# An antibody Fv against an SMI1-KNR4 cell-wall protein

The surface covered by the binder ran from a helix bearing an exposed tryptophan, across a strand and its adjoining turn, to a loop of aromatic and acidic residues. It belonged to an SMI1-KNR4 cell-wall protein from Corynebacterium. All structures and binding effects described here were computed, and however plausible, none was measured.

Target sequence: MINYEDFVGFDGSDFELGGLSPELLAEGFAFAPDWLPQDFKDFFLDYYSWTVNGTEILPPAPAVVWDNAQMHLFDNFREWYPDREDFYPIAKLNGASYLVFHRKSDGQVECGYYDFTDEAWYGGGPYESFEKWAYALLENKRD

Starting Fv: VH: EVQLQESGAELMKPGASVKISCKATGYTFTKYYMEWIKQRPGHSLEWIGEIDAGKGYAYYNEKVKGKVTFTADASSNTAYMQLSSLTSEDSAVYYCARKYGALDYWGQGTTLTVSS VL: DIELTQSPATLSVTPGDSVSLSCRASQSVIDSLHWYQQKSHESPRLLIKYASQSASGIPSRFSGSGSGTDFTLSINSVETEDFGVYFCQQSLGSTVTFGGGTKLDIK

The two are predicted to dock like this:
Amino acid sequence: MINYEDFVGFDGSDFELGGLSPELLAEGFAFAPDWLPQDFKDFFLDYYSWTVNGTEILPPAPAVVWDNAQMHLFDNFREWYPDREDFYPIAKLNGASYLVFHRKSDGQVECGYYDFTDEAWYGGGPYESFEKWAYALLENKRD
Amino acid sequence: EVQLQESGAELMKPGASVKISCKATGYTFTKYYMEWIKQRPGHSLEWIGEIDAGKGYAYYNEKVKGKVTFTADASSNTAYMQLSSLTSEDSAVYYCARKYGALDYWGQGTTLTVSS
Amino acid sequence: DIELTQSPATLSVTPGDSVSLSCRASQSVIDSLHWYQQKSHESPRLLIKYASQSASGIPSRFSGSGSGTDFTLSINSVETEDFGVYFCQQSLGSTVTFGGGTKLDIK
């Protein structure tokens, strides 16, 4: 599980502590692909959001306190890449680059930075989980 | 061969507006983001923002919101950047660049001079 | 914004020397760091993408290394056409940023 205390001193990281009730979380994730990983869902039981590298990681929920920013991202992504239902955009970066979940043909889900123009992973990915991706940010900083 | 051809140098007065063009050849224009980069003399490169050449959605550096407008014309394979309310701080070379992960092809640059 | 600090600002060398140019990020960019060369009166040219991958057509004397916050561009046996300014650029954040540049000068 991601612990915000491990990211103290990482200048680009700001967790909004708290979390959604299980009921609000279930309402929000009903609008997202059902294959999204459990550790991502559980993250929002402890954190409302996580701002990292100038982007905000939000739950996929129109019923939460945000103004549909994640729904806008998801709708735009579906419009731009209608044949890529194997991806979920966690956050938009720059150009055609996103932090994503990708569901592989065997059903396993990977996470990382993906560029849809290059059709390639970058940023050391893909990672096997949301948690592994998050801690990779610290791993490179310490080396 | 990928080429980005920018419009010619501009000499403008303060308060005016200018539109710089970037014509792309040698690739599918609508498949890639076009990036815009500013370089003042003796300064580093500054990212202005980007446009999805296919859908026309533009994303701007917060520092330039309200100053800059991007458009793209798929029929002519040309991206445009308009700068408004020009000041001497806008005097620079402006580059367009294709984004393919990194910025792999650059225009030749458009020199903008703003003087009274 | 993620700040990139390049050092040294100027590096004076004789052709044939081997040099290293530094780029340090204010926060981890993992491997999303790219290097560009800009010769006098020219547009930038991509040299290295994603910290260590050579761009198409770039001489093998150029190489990149590093990850996270500390990155290096190495030039083995500098040639006279290599003089100019070198910029690093990060693309992990929502705002793209460039370093201040390192000028490679003839000694």

Numbering is sequential along each chain. Binder residues carry the prefix VH or VL, and all others are the target's. Each variant was made from, and compared with, the best design so far, called the parent.

## The Asn94 strand and the loop from Asp115 to Gly123

For VH G101H, the prediction was reduced binding. VH Gly101, in CDR-H3, had only grazed Asp115 and Asp118. The variant had no reliable model, so crowding by the histidine ring remained a conjecture.

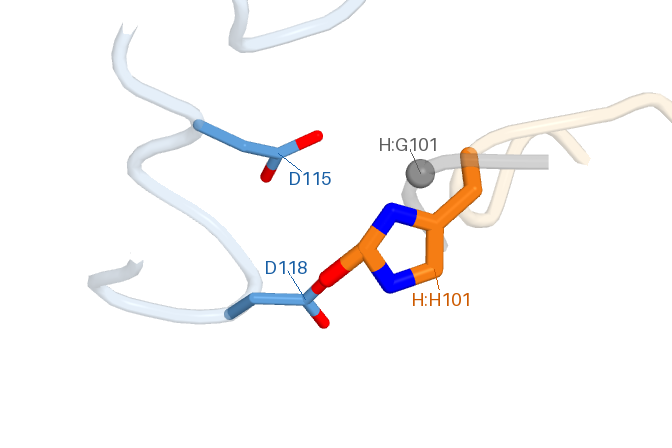
VH G101H beside Asp115 and Asp118, with the old residue in gray, the new one in orange and the target in blue. In every panel, a dashed line is a polar contact in that particular model; a bond that most other predictions lack is treated as absent in the text.

VL D31Y sent predicted binding sharply downward. VL Asp31, in CDR-L1, had lain against Gly123 and hydrogen-bonded to its backbone. The tyrosine could not be placed with confidence.

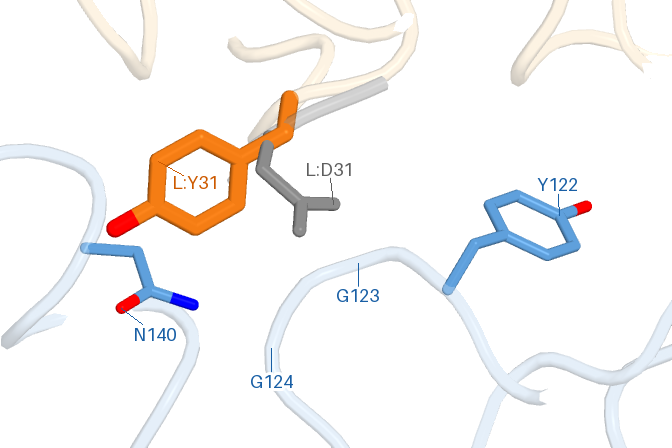
VL D31Y near Tyr122, Gly123 and Gly124.

VH Y57N/Y59F/K99D/Y100I greatly weakened modelled binding. In the parent, VH Tyr57 and VH Tyr59 covered Trp80, VH Lys99 hydrogen-bonded to Asn94, and VH Tyr100 rested on Thr117 and Asp118. No dependable complex emerged, and no single edit could be blamed.

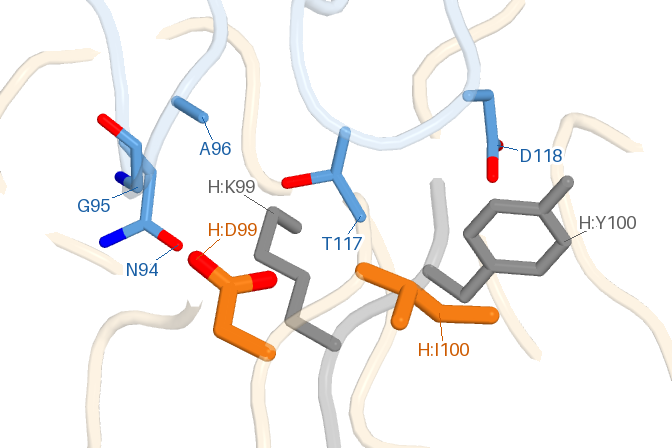
VH K99D/Y100I near Asn94, Gly95, Thr117 and Asp118.

With VL D31F, the complex was expected to form far less readily. Its geometry was uncertain, but a phenyl ring cannot reproduce the aspartate's hydrogen bond to Gly123.

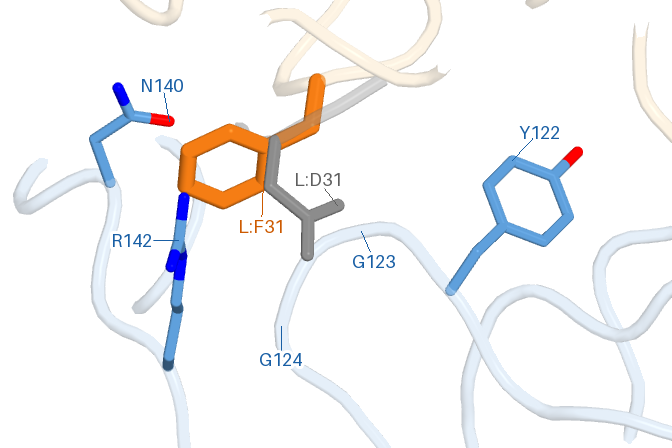
VL D31F near Tyr122, Gly123 and Asn140.

Given VL D31S, the Fv was predicted to bind much worse, again without a trustworthy model. Serine is small and polar, so bulk alone could not explain the losses here. The aspartate's reach or charge probably mattered.

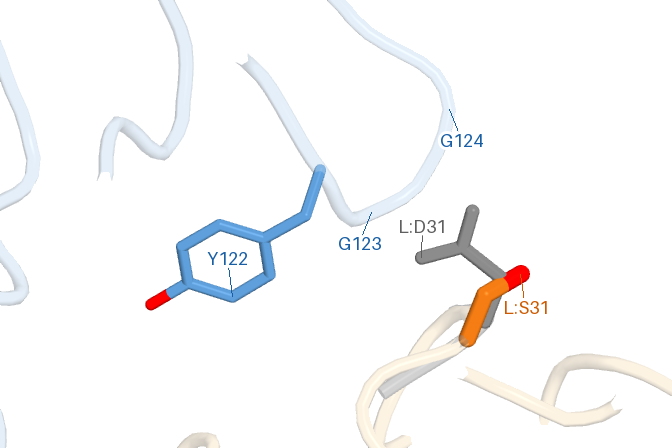
VL D31S near Tyr122, Gly123 and Gly124.

Relative to the parent, VL V96Y probably bound far worse, according to the prediction. VL Val96, in CDR-L3, had sat against Asn94, which several binder residues surrounded. Room for a ring may have been lacking, though no firm structure showed this.

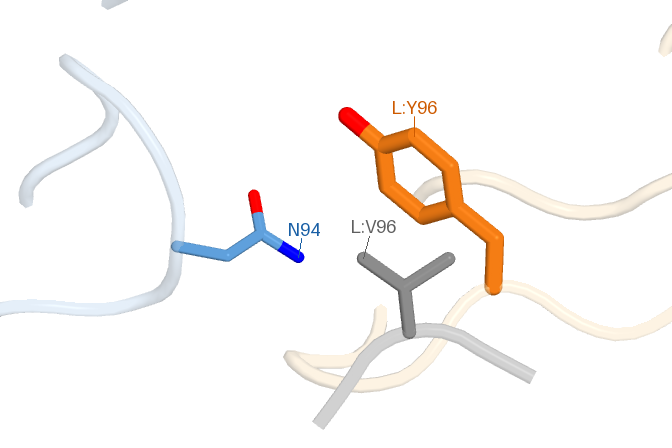
VL V96Y beside Asn94.

For VH Y33R/Y100P, the computed result was greatly reduced binding. The edits removed the rings lying on Gly95 and Ala96 and on Thr117 and Asp118. Arginine adds charge and proline restricts the backbone, but the uncertain model could not separate their effects.

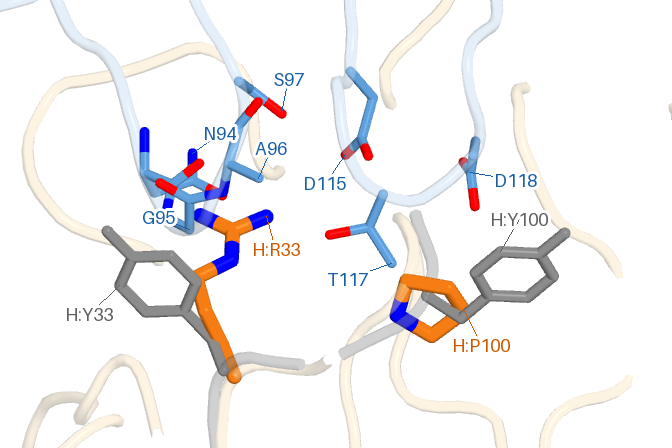
VH Y33R/Y100P laid onto the parent's pose, near Gly95, Ala96, Thr117 and Asp118.

VL D31E/S32N moved predicted binding steeply downward and gave no credible arrangement. Glutamate kept the charge facing Gly123 but lengthened the side chain, while asparagine replaced VL Ser32 against Tyr122. Either could have been responsible, and the starting design remained the parent.

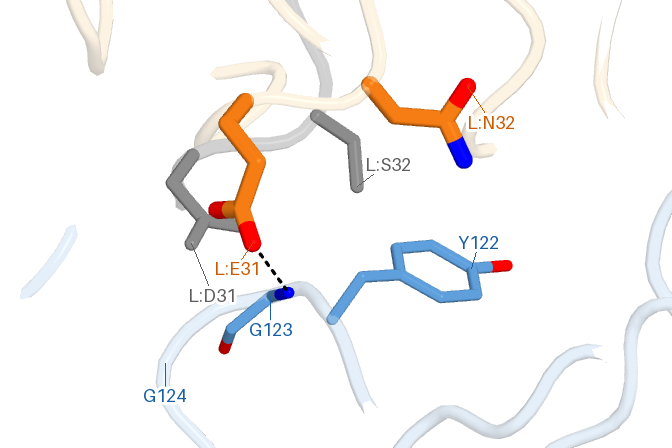
VL D31E/S32N near Tyr122, Gly123 and Gly124.

## The light-chain face and its neighbors

VH Y100V with VL S32F greatly improved predicted binding, and this variant became the parent. Where the serine had met only Tyr122, VL Phe32 also reached Leu93 and Tyr113, plausibly burying a hydrophobic patch. VH Val100 kept contact with Thr117 but not Asp118, which gained a salt bridge to VL Lys49. The comparison did not apportion the gain between the edits.

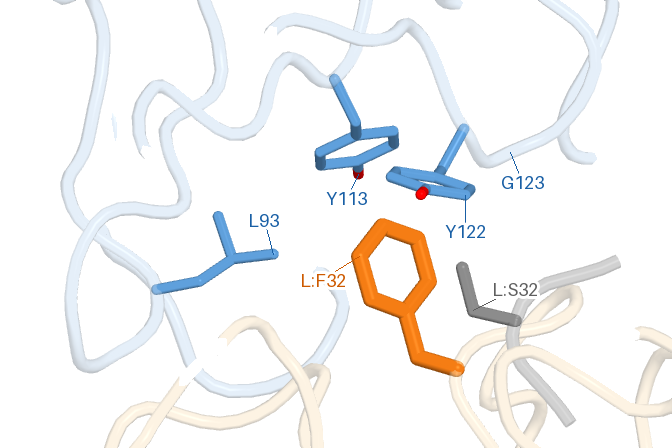
VL S32F among Leu93, Tyr113 and Tyr122.

With VH Y32H/Y57F and VL I30F/Y50S, the complex was expected to form less readily. VL Phe30 extended beyond Tyr113 and Gly123 to Ala136, Leu137 and Asn140, and VH Phe57 stayed on Asn76. However, VH His32 scarcely reached Thr117, and VL Ser50 offered Tyr122 a small side chain in place of a ring. These losses may have outweighed the added contact.

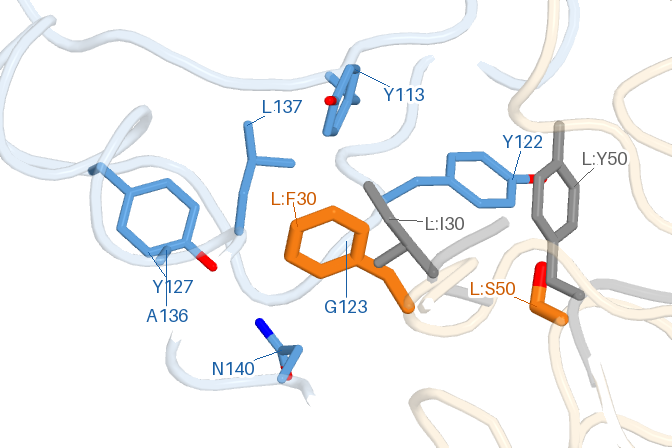
VL I30F/Y50S near Tyr113, Tyr122, Leu137 and Asn140.

Given VL I30T/S94R, the Fv was predicted to bind much worse. VL Thr30 kept Gly123 but lost Tyr113. VL Arg94 exchanged the serine's hydrogen bond to the Gly54 backbone for bonds to the Asn53 and Leu93 backbones, and brought positive charge close to Lys92. The salt bridge to Asp118 also disappeared. Repulsion and poorer hydrophobic contact were both plausible causes.

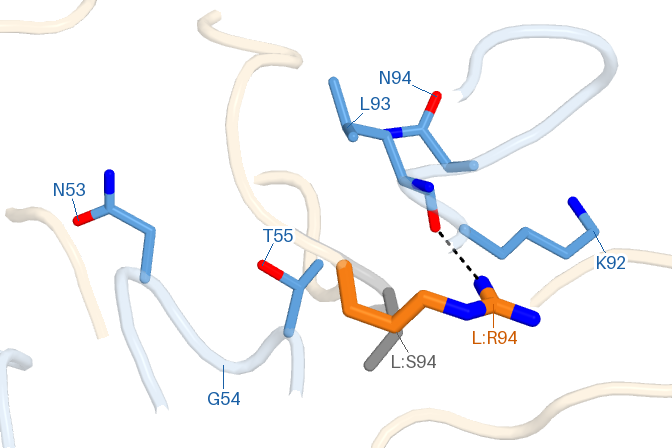
VL S94R near Asn53, Gly54, Lys92 and Leu93.

Compared with the parent, VL F32V probably bound worse in the model. Valine touched Tyr122 but fell short of Leu93 and Tyr113, and the Asp118 salt bridge was lost. This single edit supported a contribution from VL Phe32 to the earlier gain, and suggested that hydrophobicity without reach was insufficient.

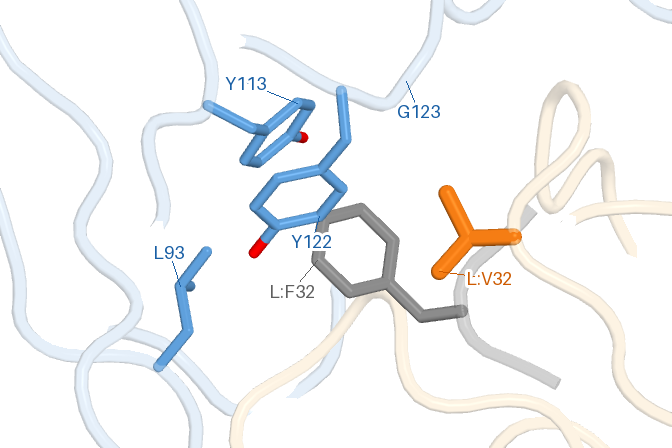
VL F32V among Leu93, Tyr113 and Tyr122.

## The heavy-chain face, from Trp80 to Asp118

For VH D52I, the prediction was enhanced binding, and the edit was carried forward. Both residues at this CDR-H2 position lay against Trp80, but isoleucine presumably suited the indole better than a carboxylate, which is costly to shield from water. VH Tyr57 also regained contact with Trp80, and VH Tyr33 with Ala96.

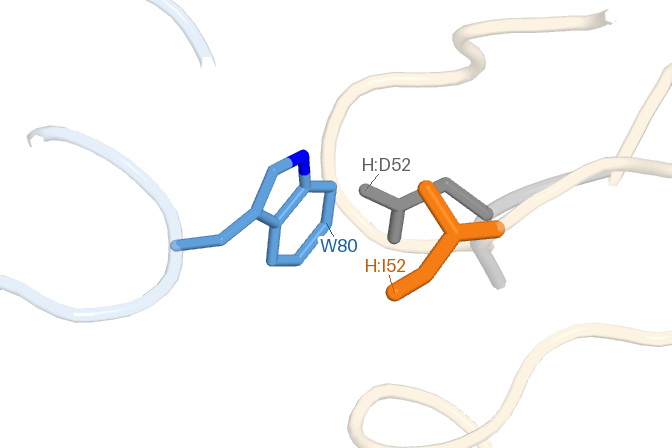
VH D52I beside Trp80.

VH V100H moved predicted binding in neither direction appreciably, and the parent was kept. Histidine held Thr117 and added a hydrogen bond to Asp118. Meanwhile Asn94 traded hydrogen bonds with the backbones of VL Ser91 and VL Gly93 for bonds to VH Glu35 and VH Glu50. The changes may have roughly cancelled.

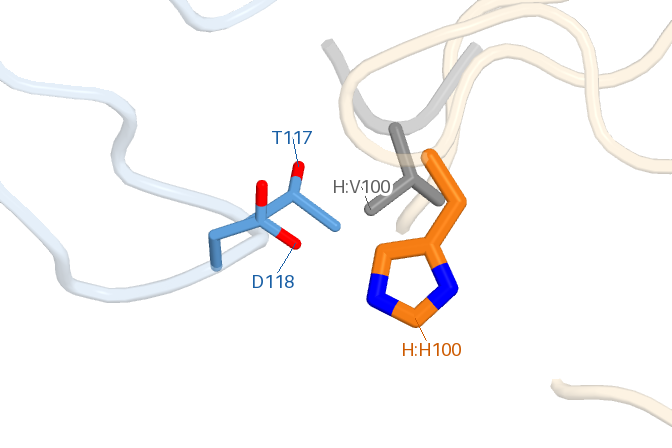
VH V100H beside Thr117 and Asp118.

VH K99D/V100H with VL I30L/G93S improved modelled binding, giving a new parent. VL Leu30 retained Tyr113 and Gly123 while reaching Leu137 and Asn140. VH Asp99 gave up the lysine's bond to Asn94 for one to the Ala96 backbone, despite the like charge of nearby Asp115. VH His100 again bonded to Asp118. VL Ser93 lost the glycine's backbone bond to Asn94, which paired with VH Glu35 and VH Glu50 instead.

No edit could be credited individually, and V100H alone had made little difference. K99D had also appeared in a much weaker variant, so its effect may have depended on its companions.

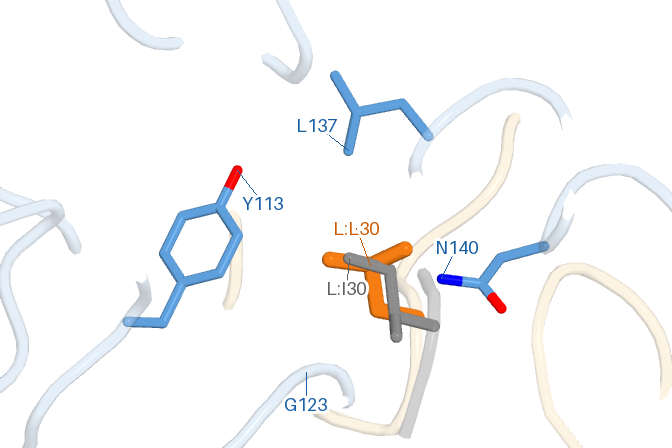
VL I30L among Tyr113, Gly123, Leu137 and Asn140.

With VH K55A, the complex was expected to form about as readily, and the parent stood. The lysine had touched Glu79 and Trp80, though by now without its original salt bridge to Glu79. Alanine still met Trp80, and VH Tyr57 gained a hydrogen bond to Asn76, so the long side chain appeared dispensable.

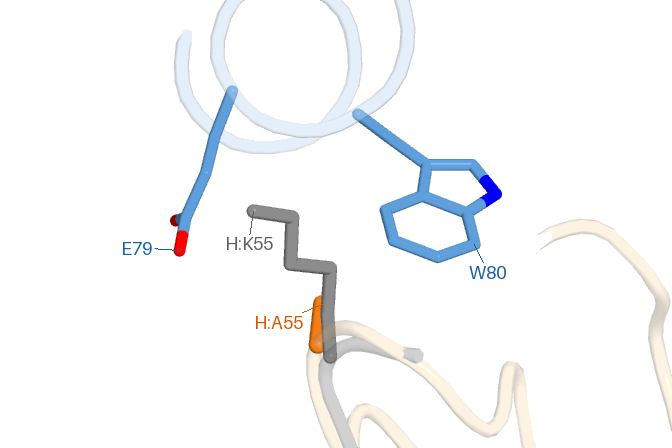
VH K55A beside Glu79 and Trp80.

Given VH Y33W with VL F32A, the Fv was predicted to bind worse. VH Trp33 preserved the contacts with Lys92, Gly95 and Ala96, but swapped a hydrogen bond to Tyr98 for one to the Gly95 backbone. VL Ala32 lost Leu93 and Tyr113, as valine had. That loss offered a likely explanation, although the tryptophan's own effect was not isolated.

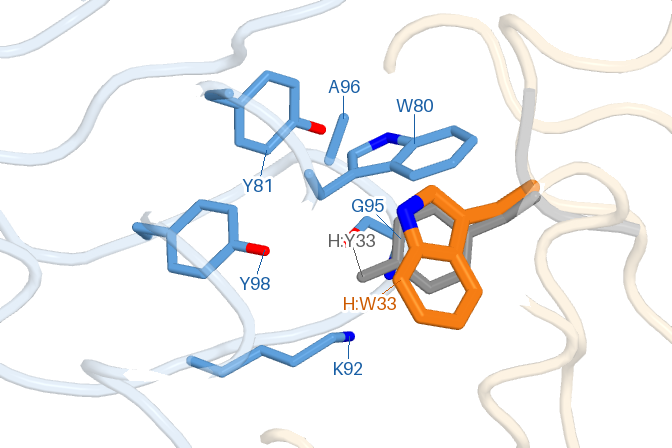
VH Y33W near Lys92, Gly95, Ala96 and Tyr98.

## The interface as a whole

The best design carried VH D52I/K99D/Y100H and VL I30L/S32F/G93S. Its interface was modelled with confidence, and its predicted binding far exceeded that of the start.

Final Fv: VH: EVQLQESGAELMKPGASVKISCKATGYTFTKYYMEWIKQRPGHSLEWIGEIIAGKGYAYYNEKVKGKVTFTADASSNTAYMQLSSLTSEDSAVYYCARDHGALDYWGQGTTLTVSS VL: DIELTQSPATLSVTPGDSVSLSCRASQSVLDFLHWYQQKSHESPRLLIKYASQSASGIPSRFSGSGSGTDFTLSINSVETEDFGVYFCQQSLSSTVTFGGGTKLDIK

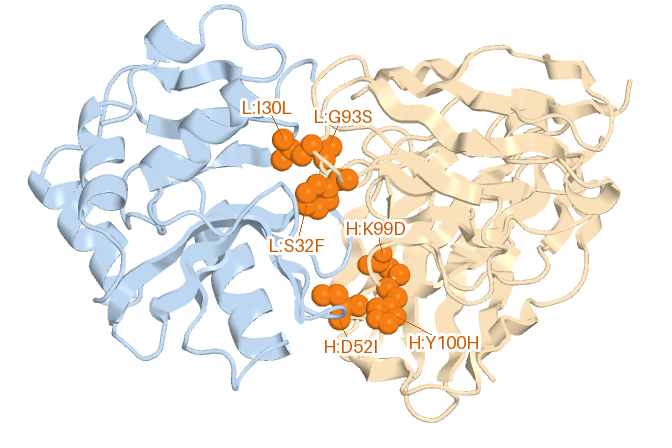
The final complex, with the target in pale blue, the binder in pale orange and side chains that differ from the start as orange spheres.

The predictions favored hydrophobic cover at two sites: an aromatic ring at VL 32 spanning Leu93, Tyr113 and Tyr122, and an aliphatic side chain at VH 52 against Trp80. With less certainty, they favored leucine at VL 30, reaching toward Leu137. Polar anchors accompanied these, with VL Asp31 at the Gly123 backbone, VH Glu50 at Lys92, VH Glu35 and VH Glu50 at Asn94, and VL Lys49 at Asp118. VH 55 tolerated alanine, and VH 100 accepted valine or histidine.

The predictions argued against replacing VL Asp31, shrinking VL Phe32, or placing rings at VL 96 or VH 101. Positive charge at VL 94, beside Lys92, was also suspect, although it was never tested alone.